# Mutating a nanobody against an S4 domain protein

The target is an RNA-binding S4 domain protein from Acidobacteriota. The binding site spans several strands with neighboring loops, mixing hydrophobic and charged side chains.

Target sequence: MRLDLFLKKVLIIKRRTLSQELIKSGRVFVNGSIAKPGKDIKEGDIIIFPLRKKKLTIKVKQIPKGNVKKGDELNYYEVLKEENIDE

Starting nanobody: EVQLVESGGGLVQAGGSLRLSCAASGFTISTYINYWYRQAPGKEREWVAAIFTNGGTTYADSVKGRFTISRDNSKNTVYLQMNSLKPEDTAVYYCNVIRLSSRRPAASYWGQGTQVTVSS

The predicted pose of the binder on its target:
């Protein structure tokens, strides 16, 4: 699954175009490398990104096969850490 | 010049211990999130452990209770203490650091890796 679609599907980002803009800003990392919107995401991947004045580190648990209900997001990823982006 | 240099790998018997070091030069390691990854032959690189800028730590399930990540800011170095080693821990271990900040450009640096071989 593409990174831009994954972030939208698991309800981290509301719109796919916003997901693409975030990733294109050069501030999203997958397994330690700067990512592109089309980066293929798989189970076990570590994703680091800014959100709402925070930086999040997540581990992918599973790739969604359909719609994700609000409240079920954490079936698909684990939040390893949430830090204030201002350090 | 920015560098990360891993060291401390080697050959060890199962049940043994090793301590890996990741020494940084050209930047302050405590302002970065530090990750350890490993890659066994013919396998994909997998995440092992992280130490965050505030000093918090997290581990992959396969190493919890056996591995400990720590940071010594005075030496600009991150360590991975590996205890109760198993043949399955055999891999090249890579140090990675990431800075994500509102005030500085995002950055990611990798070391060259250090080989760990655990014999049965």

All structures and binding effects described here come from computational prediction, not experiment. Numbering is sequential along each chain rather than by an antibody scheme. Mutations are always in the nanobody, and each design is compared with the parent, the best design so far.

## T53I + S101G

This design ranks far lower than the starting nanobody and has no reliable pose. In the parent, T53 in CDR2 hydrogen-bonds to target E83 through both backbone and side chain, while S101 in CDR3 only grazes target I85. Isoleucine removes a hydroxyl and glycine may loosen CDR3, but the two effects cannot be separated.

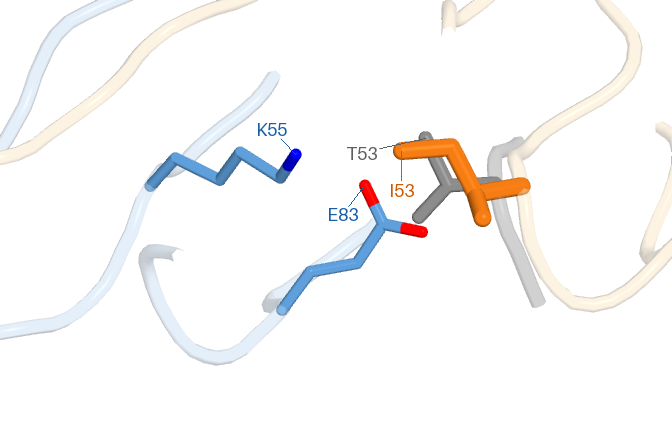
T53I near target K55 and E83, with the old side chain gray, the new one orange and target residues blue. The close-ups each come from a single predicted structure, whose polar contacts are dashed; the text follows the consensus of the predictions, so the two can differ.

## T58N + A106G + S108L

Predicted affinity falls sharply, and the model cannot place the nanobody with confidence. The parent's T58 rests on target L80, A106 on target R27 and F29, and S108 on F29 while bonding to the target's G32 backbone. Leucine cannot donate that hydrogen bond, one of several possible costs.

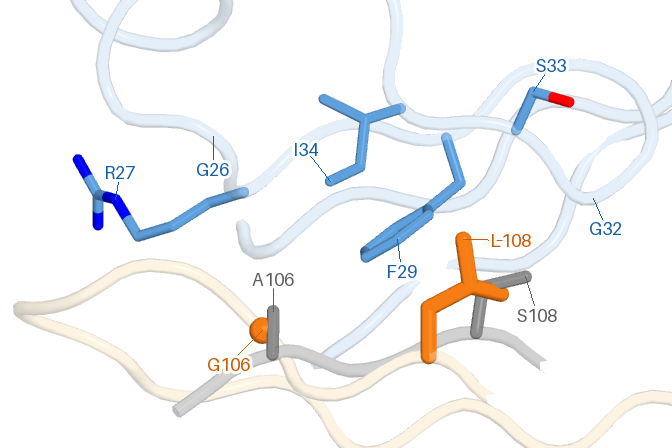
S108L and A106G beside target G26, R27, F29 and G32–I34.

## Y35R + S102Y

This pair is expected to give a much weaker binder, again with an uncertain pose. Y35 in CDR1 lies against target I48 and hydrogen-bonds to target T57, where a charged arginine plausibly fits poorly. Tyrosine also replaces the small serine that bonds to target D86.

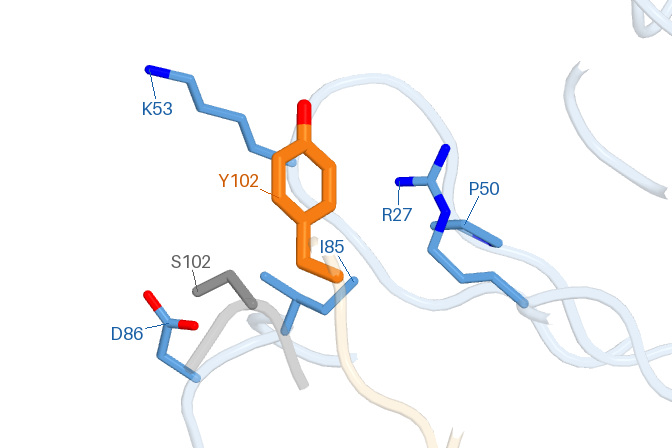
S102Y among target R27, P50, K53, I85 and D86.

## T53L + N54G

Computed binding holds level, and the parent stays. L53 loses the side-chain bond to target E83 but keeps the backbone one, and position 54 remains peripheral. The threonine hydroxyl therefore looks dispensable, so its loss alone is unlikely to explain the T53I design.

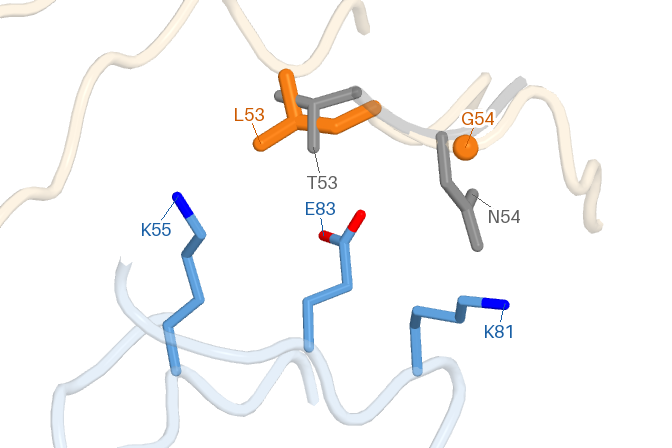
T53L and N54G with target K55, K81 and E83.

## F52Y + I98L + L100W

The design ranks far lower, without a dependable pose. The parent's F52 covers target T57, K81 and E83. In CDR3, I98 touches target F29 and G32, and L100 nestles among target R27, F49, P50 and K55. Tryptophan may be too bulky for that space.

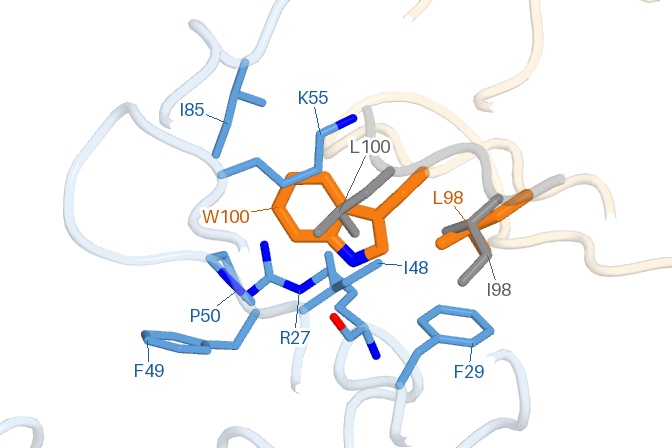
L100W and I98L facing target R27, F29, I48–P50, K55 and I85.

## F52K + T53R + R99L

Computed binding goes down steeply, and no clear pose emerges. Positive charges might seem suited to nearby target E83, but lysine gives up the flat ring of F52, and target K55 and K81 are also close. R99 had only brushed target F29.

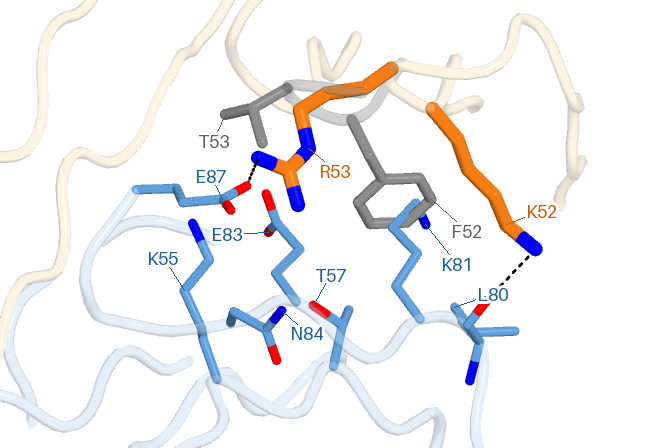
F52K and T53R near target K55, T57, L80, K81, E83, N84 and E87.

## T53H + S102K + A107L

Predicted affinity is essentially unchanged. H53 keeps the backbone bond to target E83 and adds a bond to target K55. K102 lies along target I85, D86 and E87, while L107 stays marginal. Elsewhere, framework E44 stops packing on target K42, and A106 leaves target R27. Gains and losses may cancel, and the parent is retained.

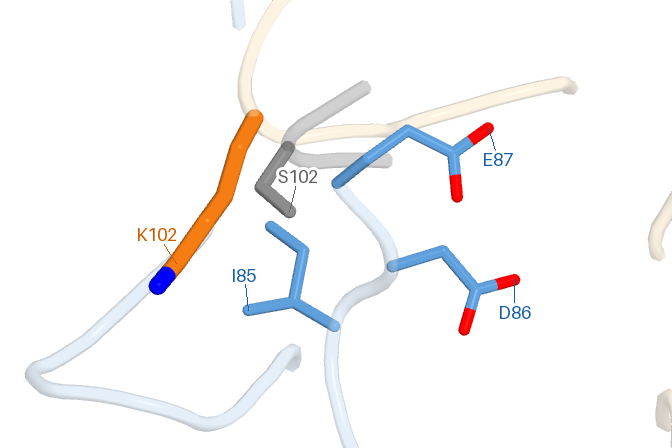
S102K alongside target I85, D86 and E87.

## I98L + L100V

Although both swaps are conservative, the design ranks far lower and its pose is unresolved. Valine shortens the reach toward target F49 and P50, and leucine shifts the branch point beside target F29. Shape probably matters here as well as hydrophobicity, though either mutation could be responsible.

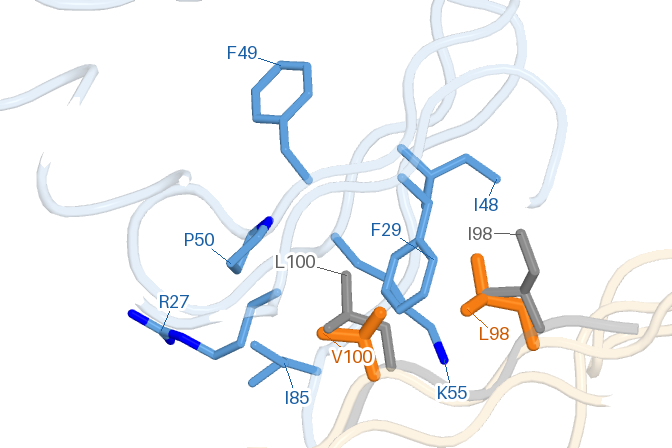
L100V and I98L opposite target R27, F29, I48–P50, K55 and I85.

## T31K + I33P + P105R

Predicted affinity rises, making this the new parent. In CDR1, P33 packs against target K55, where isoleucine only skimmed target T57 and E83. K31 comes just within reach of target D86, and R105 finds no lasting partner. Nanobody Y32 now meets D86 as S102 loses its bond there, and framework Y37 and R45 gain contacts with target G32 and S33. Proline may help by stiffening CDR1, but the credit belongs to the set.

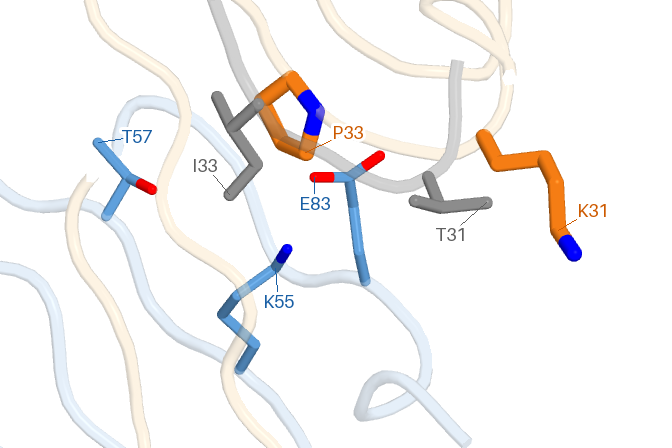
I33P and T31K with target K55, T57 and E83.

## L100K + R104V + S108R

Computed binding drops far below the new parent's, with no trustworthy pose. Lysine puts a charge where leucine contacts target F49, P50 and I85, which is probably costly. Arginine also replaces the small S108 beside target F29 and G32, whereas R104 had little contact to lose.

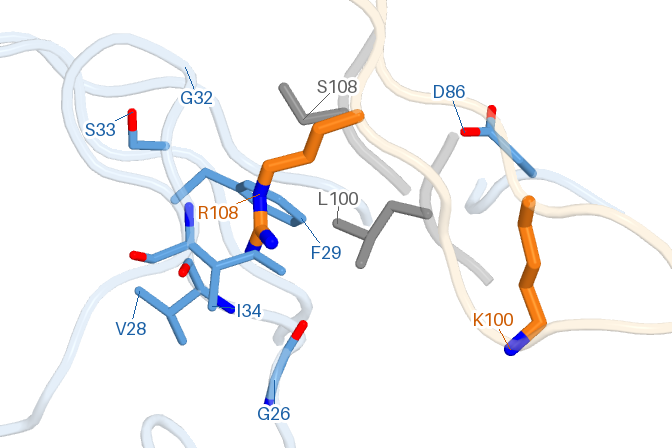
L100K and S108R laid onto the parent's pose, near target G26, V28, F29, G32–I34 and D86.

## F52E + N96G

This design is expected to be a much weaker binder. Of the ring's target partners, T57, L80, K81 and E83, glutamate packs only against K81, and its negative charge sits close to E83. Lost packing and repulsion are the likely causes, since N96 hardly met the target. Nanobody Y32, Y35 and R45 lose contacts too.

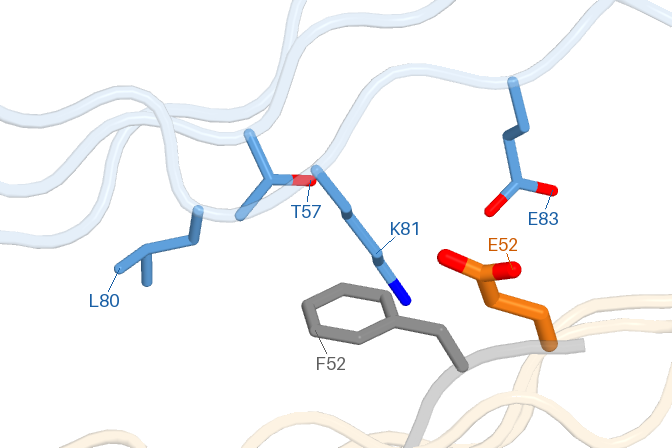
F52E among target T57, L80, K81 and E83.

## N54D + G56S

The design ranks higher and becomes the parent. Previously, N54 made only glancing contact and G56 none that persisted. Now D54 forms a salt bridge with target K81, and S56 hydrogen-bonds to the same lysine. Acidic residues thus seem to need precise placement: position 54 can pair with K81 while the ring at 52 stays intact.

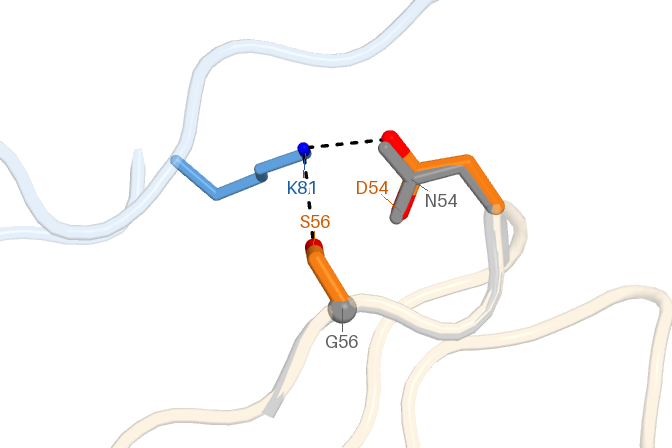
N54D and G56S next to target K81.

## P33I + S56G

With these two reversions, predicted affinity falls. I33 touches target E83 instead of K55, and G56 cannot bond to target K81. F52 also slips off target T57 and E83, and D54 ends up near the like charge of E83. The parent's proline, serine or both may help position this region.

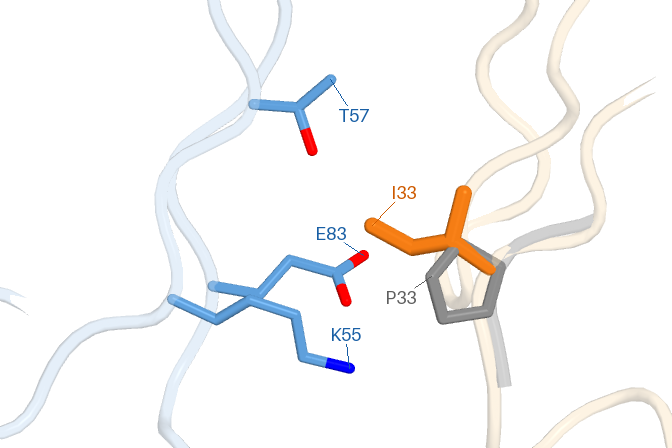
P33I near target K55, T57 and E83.

## S101R + A106G

Computed binding goes up, and both mutations carry forward. R101 lies against target E87, a suitable neighbor for a positive side chain, where serine barely engaged. G106 trades packing on target R27 and F29 for a backbone hydrogen bond with target G26. I98 and L100 both gain target I48, suggesting that CDR3 settles more closely, although P33 leaves target K55 and Y35 loses its bond to target T57. A106G also appeared in a design that ranked far lower, so its companions evidently matter.

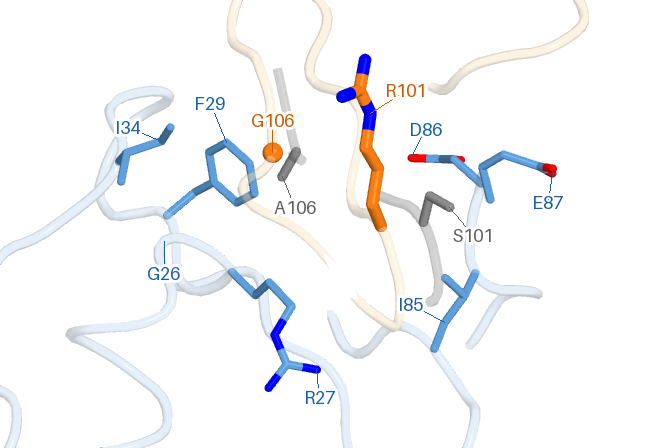
S101R and A106G with target G26, R27, F29, I34 and I85–E87.

## N96Y + R99Y + L100A

Predicted affinity plunges, and the pose becomes uncertain. In the parent, L100 touches target F29, I48, F49, P50, K55 and I85, a surface alanine is too small to cover. The tyrosines replace residues with little target contact, but their bulk could also contribute.

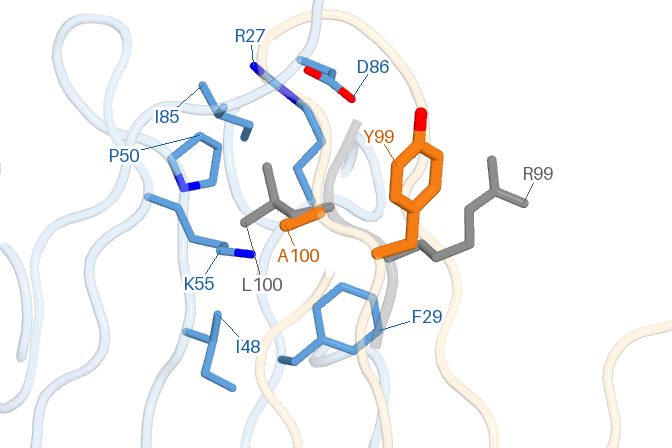
L100A and R99Y facing target R27, F29, I48, P50, K55, I85 and D86.

## Y35F + F52Y + R101L

This design ranks about level with the parent, which stays. F35 still meets target I48, Y52 keeps the same partners, and L101 still lies against target E87. Either ring appears acceptable at 35 and 52, and position 101 may supply packing more than charge.

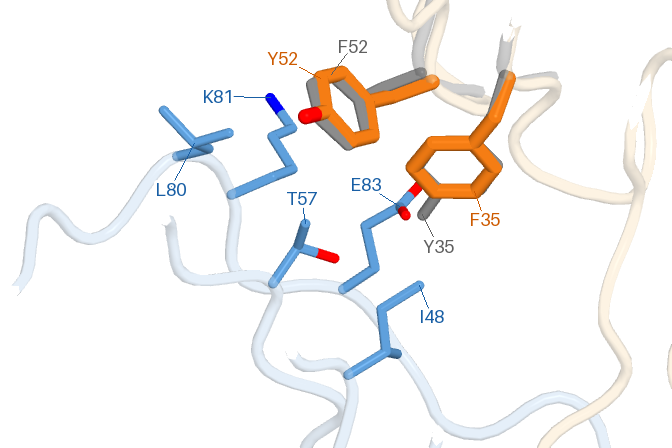
F52Y and Y35F beside target I48, T57, L80, K81 and E83.

## S56G + L100K

A far weaker binder is expected. G56 gives up the bond to target K81. K100 merely grazes target I85, losing the leucine's hydrophobic contacts and its backbone bonds to target D86 and E87. S56G accompanied a smaller decline earlier, which points toward L100K as the larger cost.

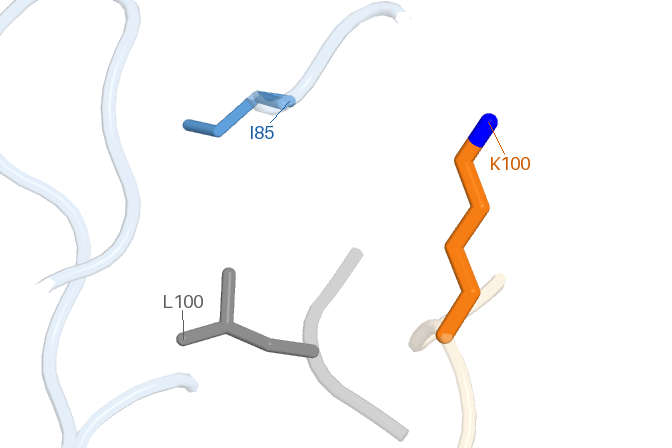
L100K near target I85, with the parent laid onto the new pose.

## P33Y + I98T + S102T

The design ranks far lower. Y33 gains packing on target I48, K55 and E83 plus a hydrogen bond to E83, and T102 adds contact with target P50. However, the smaller, polar T98 keeps only target F29, losing G32 and I48, while nanobody Y32, Y37 and W47 also shed contacts. New contacts apparently cannot offset this disruption.

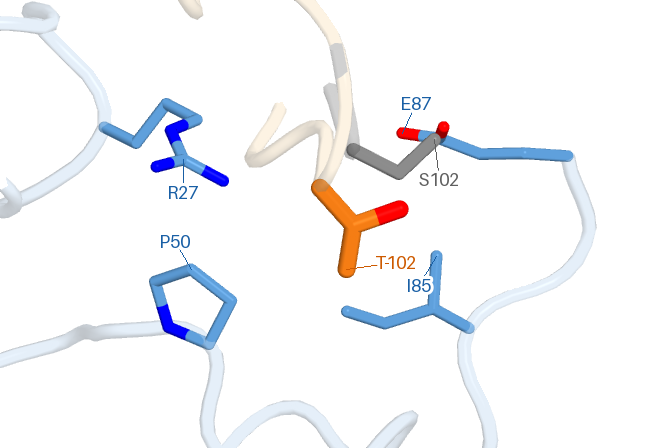
S102T among target R27, P50, I85 and E87.

## The resulting nanobody

The best design carries T31K + I33P + N54D + G56S + S101R + P105R + A106G. It ranks far higher than the start, and its predicted interface is confident.

Final sequence: EVQLVESGGGLVQAGGSLRLSCAASGFTISKYPNYWYRQAPGKEREWVAAIFTDGSTTYADSVKGRFTISRDNSKNTVYLQMNSLKPEDTAVYYCNVIRLRSRRRGASYWGQGTQVTVSS

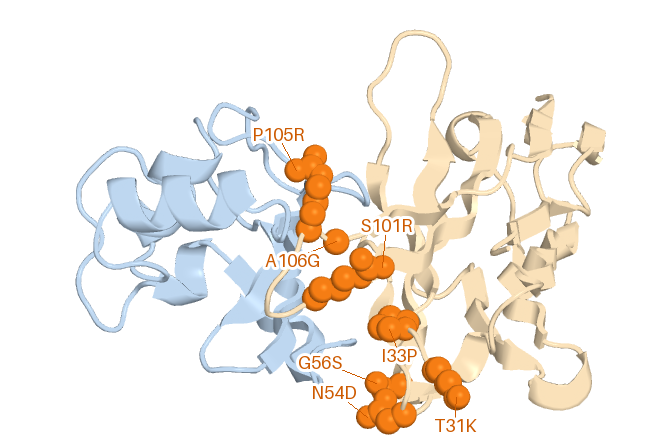
The final complex, with the target pale blue, the nanobody pale orange and side chains that differ from the start as orange spheres.

## What the predictions favor

The predictions favor a hydrophobic CDR3 anchor, with I98 and L100 on the target surface around F29 and I48. Every design altering either ranks far lower, though none changes one alone. Around this anchor, the backbone of nanobody residues 100 and 102 pairs with target D86 and E87, and G106 bonds to target G26. Position 101 accepts arginine or leucine.

Aromatic rings suit nanobody positions 35 and 52. Position 53 tolerates varied side chains when its backbone bond to target E83 survives, and aspartate at 54 with serine at 56 suits target K81. The best designs also keep proline at 33 and the framework contacts, including W47 on target I46, K59 and L80, and salt bridges from E44 to target K42 and D61 to target K59.

By these predictions, avoid charged residues at 35, 52 and 100, a polar residue at 98, and changes to the size or shape of the CDR3 anchor.